A nanobody against a PadR N-terminal domain

The site on this target, a transcription regulator PadR N-terminal domain-containing protein, posed a problem of mixed chemistry. Its mostly helical surface scattered nonpolar side chains among many acidic and a few basic ones, so a binder had to cover the former without burying charges unpaired. All structures and binding outcomes here were computed, not measured.

Target: MMNIEEYMKTEITNKLISTPMKLLLIIGLLYEETQEWPGVSEIYTQINRNTHVWYNWQDFFLQQGLIEIKETKSAVGSTKKIVILTEKGRKIYELLKDCMDRLALIENEK

Starting nanobody: QVQLQESGGGLVQAGGSLRLSCAASGNTFRISPYGWYRQAPGKEREFVAAITSKGVTTYADSVKGRFTISRDNAKNTVYLQMNSLKPEDTAVYYCASLQRGYWGQGTQVTVSS

Predicted complex (target, then binder):
Amino acid sequence: MMNIEEYMKTEITNKLISTPMKLLLIIGLLYEETQEWPGVSEIYTQINRNTHVWYNWQDFFLQQGLIEIKETKSAVGSTKKIVILTEKGRKIYELLKDCMDRLALIENEK
Amino acid sequence: QVQLQESGGGLVQAGGSLRLSCAASGNTFRISPYGWYRQAPGKEREFVAAITSKGVTTYADSVKGRFTISRDNAKNTVYLQMNSLKPEDTAVYYCASLQRGYWGQGTQVTVSS
Repeated sequence: MMNIEEYMKTEITNKLISTPMKLLLIIGLLYEETQEWPGVSEIYTQINRNTHVWYNWQDFFLQQGLIEIKETKSAVGSTKKIVILTEKGRKIYELLKDCMDRLALIENEK
Repeated sequence: QVQLQESGGGLVQAGGSLRLSCAASGNTFRISPYGWYRQAPGKEREFVAAITSKGVTTYADSVKGRFTISRDNAKNTVYLQMNSLKPEDTAVYYCASLQRGYWGQGTQVTVSS
């Protein structure tokens, strides 16, 4: 199983980014690595199943037009909610990811 | 967890070229930035080159124009093309996953005059 939370546990990243920024990064990183938009359950796995963390910010992300949520059927037939970054959400994710990459480069330069 | 294995080191005459490879195992390759470092005997490890997940590169001044870092996401591999090699490039070269601080075991590059 992919562990985006562990990827994000650097000293700099863990201290400098807020919870909603981490959630947007999780969505985008899962998509970039797997080429599929994550289900809400996959996001829960990345936040130690603290579902309150997701629902505290879900409405904000929807209200600001950063995500869309689509329902589909899982492999076992139950309803699955898929979280998709909008174009605006993707642009913000890309800025955050670029910042995170550049911080890693800076920390490792002489 | 990531494991990194360097290869491609060896002995080469000054002015020659070598291509180092770094095979990465585990997940998260596509999203990870990578770097190359080197350590000569009796010296501190020094930065050589880095590449972000989107392909943006950075080089130490001592290698600019001679070395090129690249990545192949299909092969989970990072490369260092070293041209116009000089005796001062002699070192053990290490690949690193920069976000997580994982390091390979290193590969020896020796440049004879």

Numbering is sequential along each chain. Every change was in the nanobody and was made to the parent sequence, the best design up to that point.

Design 1. F29G+R30K+I31V+I51L altered CDR1, where R30 and I31 lay against target E33, Y7 and L29. F29 grazed the target, and I51 in CDR2 had no steady contact. The variant was predicted to bind more weakly than the parent sequence. No reliable pose emerged, perhaps because losing the phenylalanine loosened CDR1.

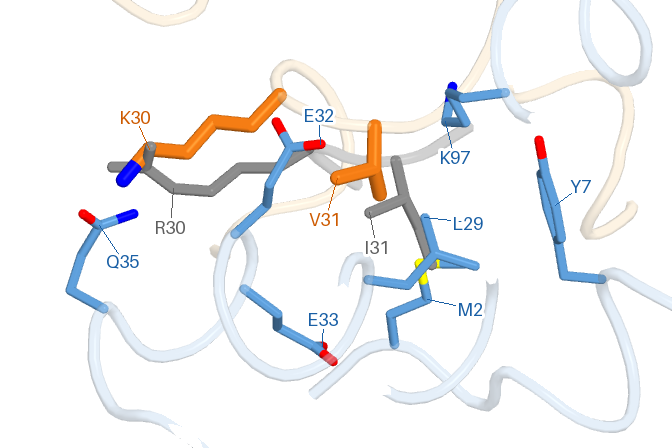
I31V and R30K near target Y7, L29 and E33, with old side chains gray, new ones orange and target residues blue. Throughout, dashed lines are the polar contacts of just the one model drawn; the discussion ignores those that don't recur across predictions.

Design 2. N27D+I31L replaced CDR1 residues resting on target M2 and on Y7 and L29, respectively. The modelled interaction was essentially undisturbed, and the parent sequence stayed. L31 shifted to target M2, E32 and E33 with its backbone hydrogen bonds intact, while D27 brought a like charge near E33 at no evident net cost.

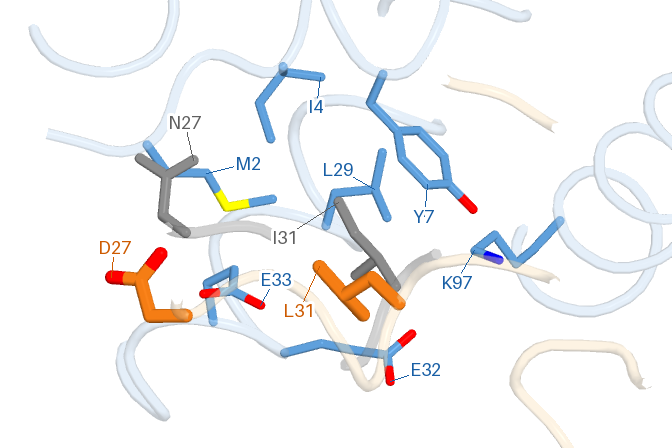
I31L and N27D near target M2, E32 and E33.

Design 3. P33M+S53I+L98R touched all three CDRs. P33 had skirted target D101, S53 had hydrogen-bonded to target K97 and D101, and L98 had leaned on target N108. Predicted binding came out far weaker, without a dependable pose. Any of the larger side chains might have crowded the target helix.

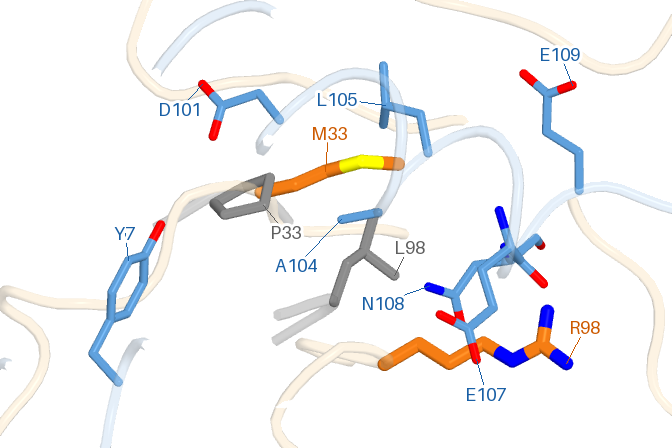
L98R and P33M, laid onto the earlier pose, near target D101, L105 and N108.

Design 4. I31K+T58R put positive charges in place of I31, on target Y7 and L29, and T58, at the edge of target L105. The computed guess was that binding remained about unchanged, so neither was kept. R58 formed a salt bridge with target E109, while K31 left Y7 and L29 for E32. Gain and loss may have cancelled.

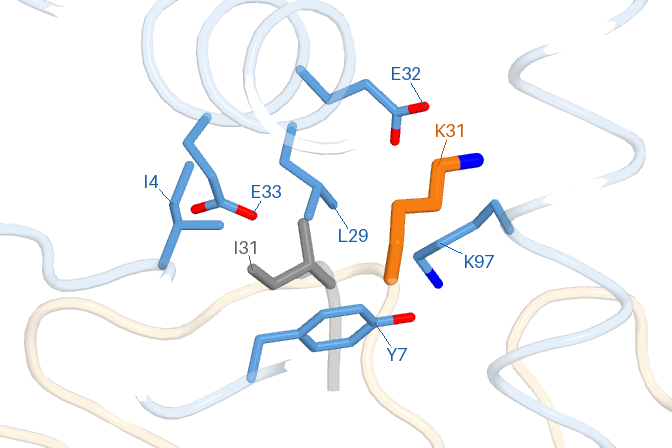
I31K near target Y7, L29 and E32.

Design 5. R30K+L98G shortened the side chains lying against target E33 and N108. Predicted binding went up, and this became the parent sequence. Both new residues made only glancing contact, but binder P33 now packed on target L105 and framework Y37 hydrogen-bonded to its backbone. Removing the leucine plausibly let the nanobody settle closer, though the pair was not separated.

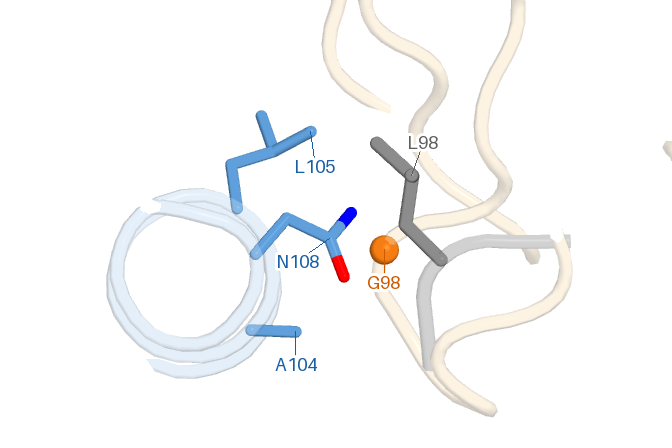
L98G near target A104, L105 and N108.

Design 6. T28N+I31L+S32N revised CDR1, where T28 touched target M2, I31 covered M2, Y7 and L29, and S32 brushed Y7. The variant was expected to bind more strongly and was carried forward. L31 lay on target M2, E32 and E33, and both asparagines made little contact. These contacts did not explain the gain.

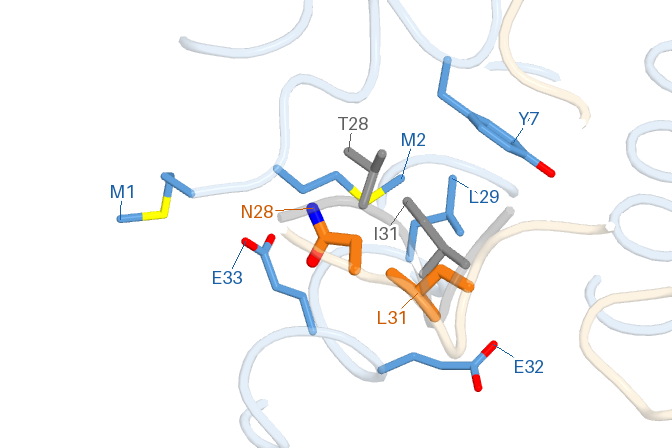
I31L and T28N near target M2, Y7 and E33.

Design 7. N27I+P33H+V56D replaced N27, which had no steady partner, P33, seated on target D101 and L105, and V56, just reaching target D98 and R102. The predicted interaction was badly undermined. No convincing complex formed. Histidine may have fitted the proline's seat poorly, or D56 may have been repelled by target D98.

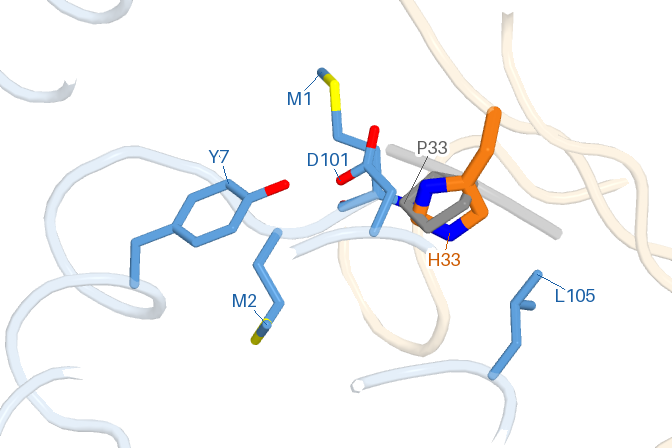
P33H near target D101 and L105.

Design 8. N28S+P33V+I51V changed the same proline and two residues with only marginal contact, N28 at target M2 and E33 and I51 at target L105. Modelled binding came out much weaker than for the parent sequence. The pose was again uncertain. Since valine is small and nonpolar, proline's backbone constraint may have been what was missing.

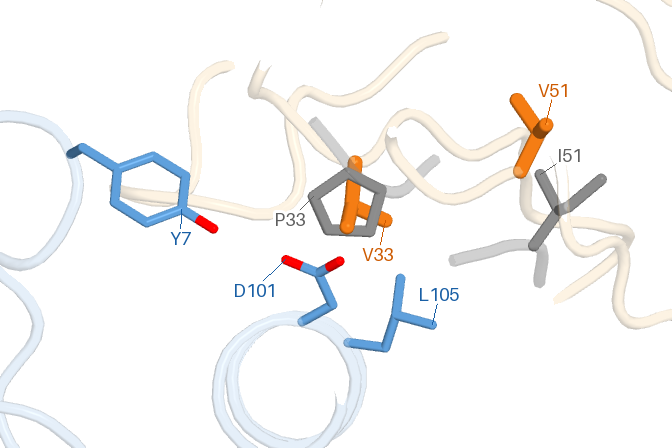
P33V and I51V near target Y7, D101 and L105.

Design 9. S53T+V56I enlarged two CDR2 residues, one hydrogen-bonded to target K97 and D101, the other grazing D98 and R102. The prediction was that this weakened binding. T53 held D101 but lost K97, I56 gained nothing, and binder K54 lost its salt bridge to target E32. The loop may have had little room for extra bulk.

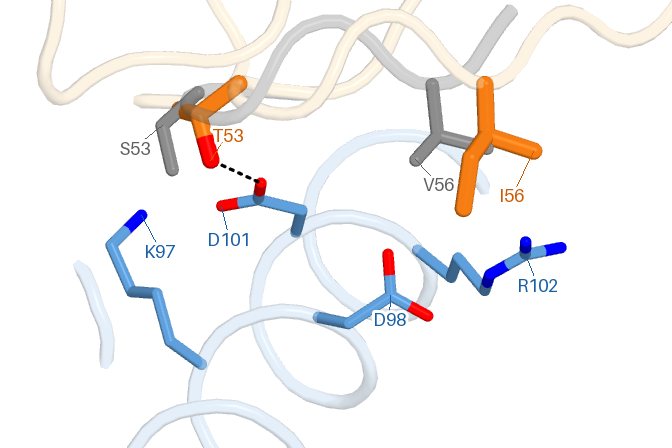
S53T and V56I near target K97, D98, D101 and R102.

Design 10. T58R+Q99Y replaced T58, which scarcely reached target R102, and Q99 in CDR3, which lay on target Y7. Computed binding rose, giving a new parent sequence. R58 paired with target E109. Y99 packed against target Y7, M8, M100, D101 and A104, hydrogen-bonding to the M100 backbone and to D101. A ring with a hydroxyl seemed well matched to this partly nonpolar, partly acidic patch, although the salt bridge may have shared the credit.

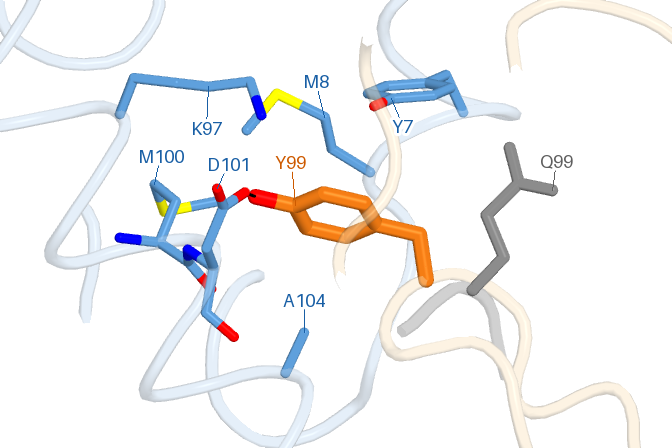
Q99Y near target Y7, M8, M100, D101 and A104.

Design 11. G98L+R100S altered CDR3, where G98 sat lightly by target A104, L105 and N108, and R100 held target E6 through a salt bridge and a hydrogen bond. The variant was predicted to bind far more weakly. L98 packed on target L105 and N108, but S100 found no steady partner. The lost arginine, the restored bulk or both were probably responsible.

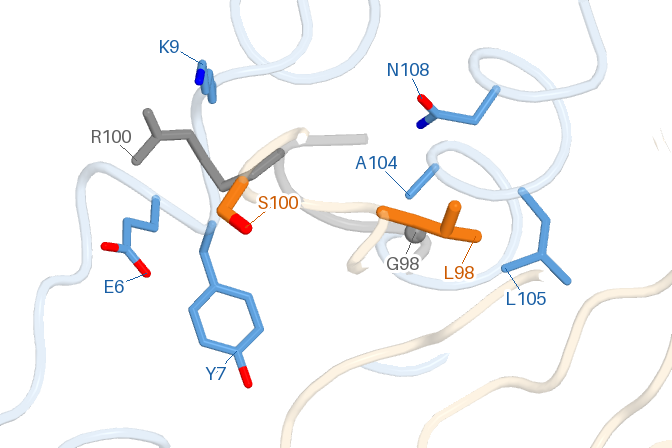
G98L and R100S near target E6, L105 and N108.

Design 12. A50V+S97G changed A50, resting on target L105, and S97, whose backbone bonded to target N108. The modelled interaction was severely undermined. V50 still met L105, but G97 lost the bond and binder Y99 lost its hydrogen bonds to the target backbone. Crowding at 50 or a looser CDR3 could have displaced the tyrosine.

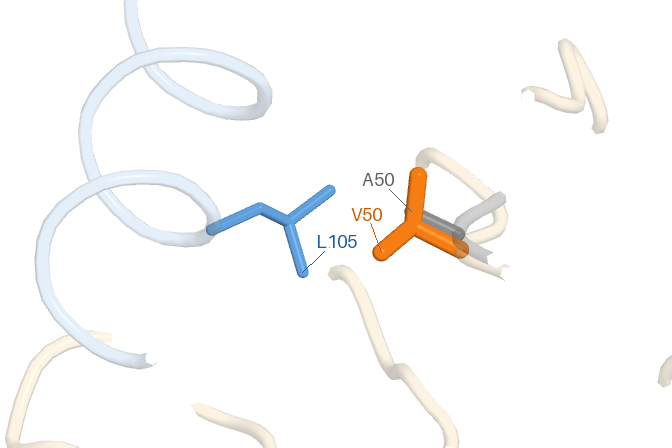
A50V beside target L105.

Design 13. P33D+Y34F+R100F replaced the proline on target D101 and L105, its neighbor at the fringe of L105, and the arginine paired with target E6. Predicted binding came out far weaker, and no pose could be trusted. An aspartate facing D101 and the loss of a partner for E6 both looked electrostatically unfavorable.

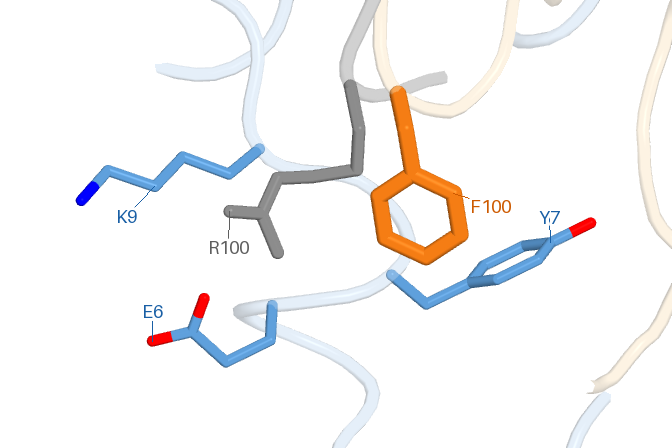
R100F, laid onto the earlier pose, near target E6, Y7 and K9.

Design 14. N28I+S53N+G98S+Y99W changed N28 on target Y7, S53 bonded to target K97 and D101, and the lightly touching G98 and extensively packed Y99 of CDR3. The computed guess was a sharp weakening of binding. No reliable complex resulted. Tryptophan is larger and lacks tyrosine's hydroxyl, but four simultaneous changes left the cause open.

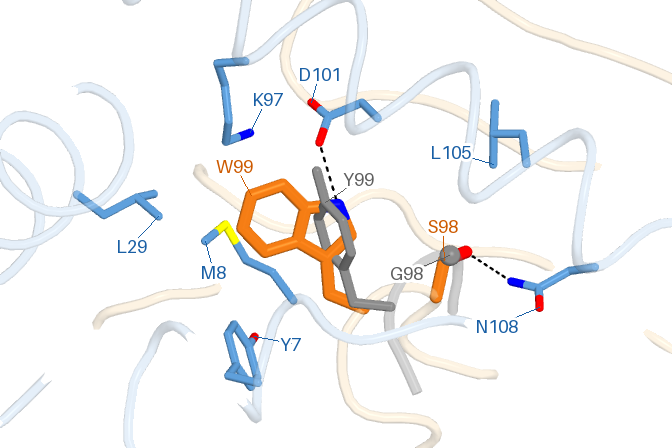
Y99W and G98S near target Y7, M8, D101 and N108.

Design 15. K30S+L31I+S53A+V56G changed K30, bonded to the target E32 backbone, L31 on target M2, Y7 and E32, S53 bonded to target K97 and D101, and the peripheral V56. Predicted binding went up, and all four were kept. S30 lost contact, I31 matched the leucine, and A53 retained only the backbone bond to D101. Binder N32 and T52 gained hydrogen bonds to target Y7 and D98, while R100 lost its E6 salt bridge. A slimmer CDR2 may have fitted the helix better.

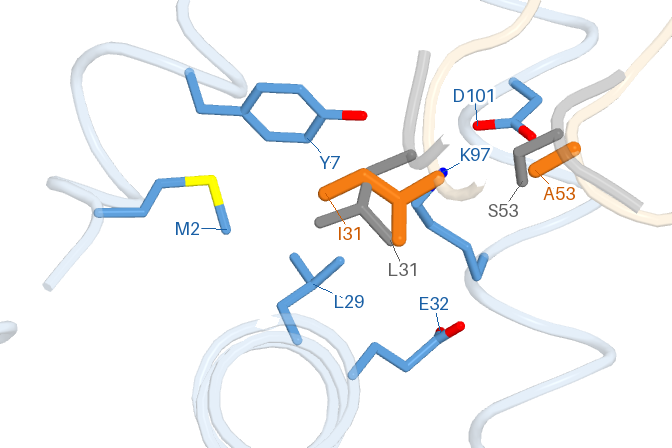
L31I and S53A near target M2, Y7, K97 and D101.

Design 16. R58Q+G98S replaced the arginine paired with target E109 and the glycine beside target A104, L105 and N108. The variant was expected to bind much more weakly. S98 added packing and a backbone bond to N108, but Q58 made no salt bridge, and binder I31 and N32 lost contacts with target Y7. Lost charge and added bulk were both plausible causes.

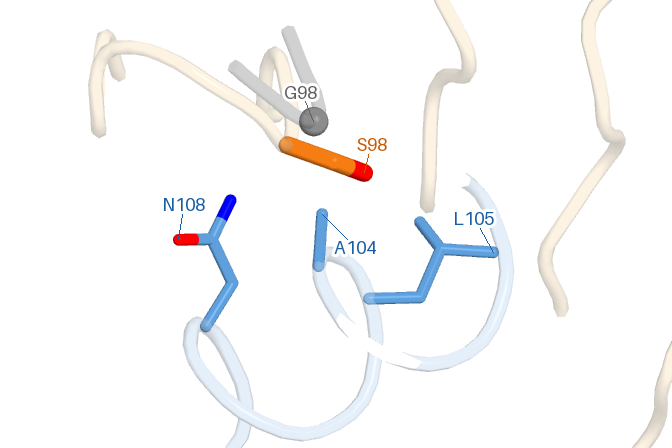
G98S near target A104, L105 and N108.

Design 17. P33I+T52N changed the proline on target D101 and L105 and the threonine against target D98, D101 and R102. The predicted interaction was heavily undermined. As with every replacement of P33, no credible pose appeared, which suggested a need for proline, although it was never changed alone.

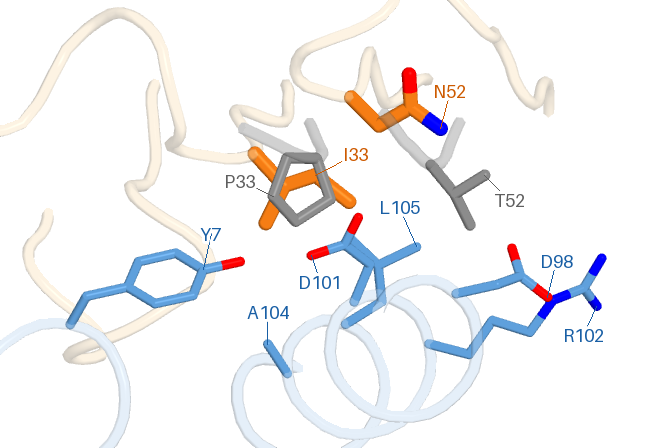
P33I and T52N near target D98, D101, R102 and L105.

Design 18. I31L+N32S+G56V+R100S changed three residues that contacted target Y7, along with G56 near target R102. Modelled binding came out far weaker. L31 left Y7, S32 lost the hydrogen bond, S100 had no steady contact, and V56 added little. The diminished hold on Y7 was the likeliest reason.

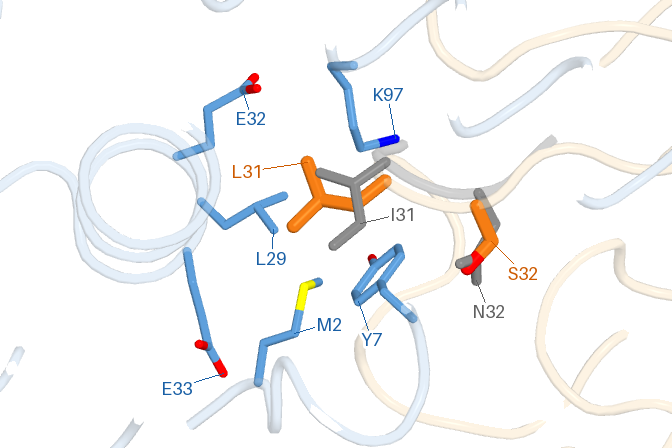
I31L and N32S near target M2, Y7 and E32.

Design 19. I31W+A50M enlarged the residues lying on target M2, Y7 and E32 and on target L105. The prediction was that binding weakened. W31 packed on target Y7, L29 and K97 but lost the backbone bond to Y7, while M50 extended to target R102. The extra bulk apparently shifted the fit without improving it.

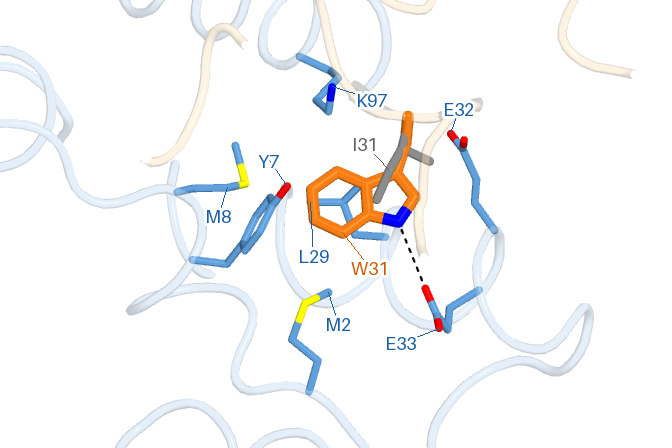
I31W near target Y7, L29 and K97.

Design 15 was the best overall, with a confidently modelled interface and far better predicted binding than the start. Its net changes were T28N+R30S+S32N+S53A+V56G+T58R+L98G+Q99Y.

Final nanobody: QVQLQESGGGLVQAGGSLRLSCAASGNNFSINPYGWYRQAPGKEREFVAAITAKGGTRYADSVKGRFTISRDNAKNTVYLQMNSLKPEDTAVYYCASGYRGYWGQGTQVTVSS

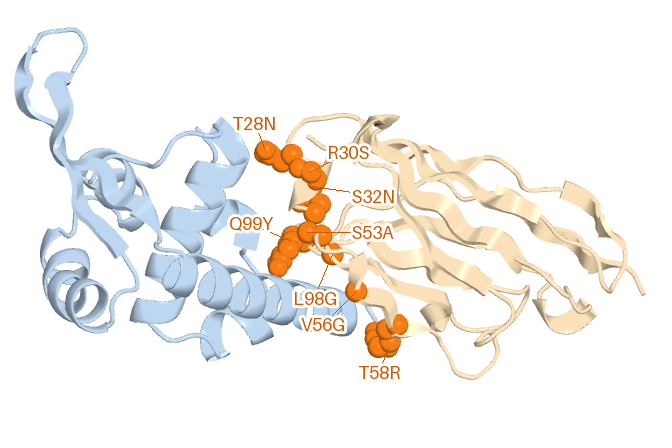
The final complex, with the target pale blue, the nanobody pale orange and side chains differing from the start as orange spheres.

The predictions favored a binder that surrounded target Y7 with a medium aliphatic residue at 31, a hydrogen-bonding asparagine at 32, tyrosine at 99 and arginine at 100. Binder Y99 also tied this patch to target M100, D101 and A104. Along that helix, the preferred set was proline at 33, alanine at 50 against target L105, threonine at 52 for target D98, and serine at 97 with its backbone bonded to target N108. Basic residues at 54 and 58 paired with target E94 and E109.

Most changes came in groups, so individual preferences remained inferences. The models favored small residues at binder positions 53, 56 and 98, and argued against replacing P33 or R100, enlarging A50, or placing acids opposite the target's own.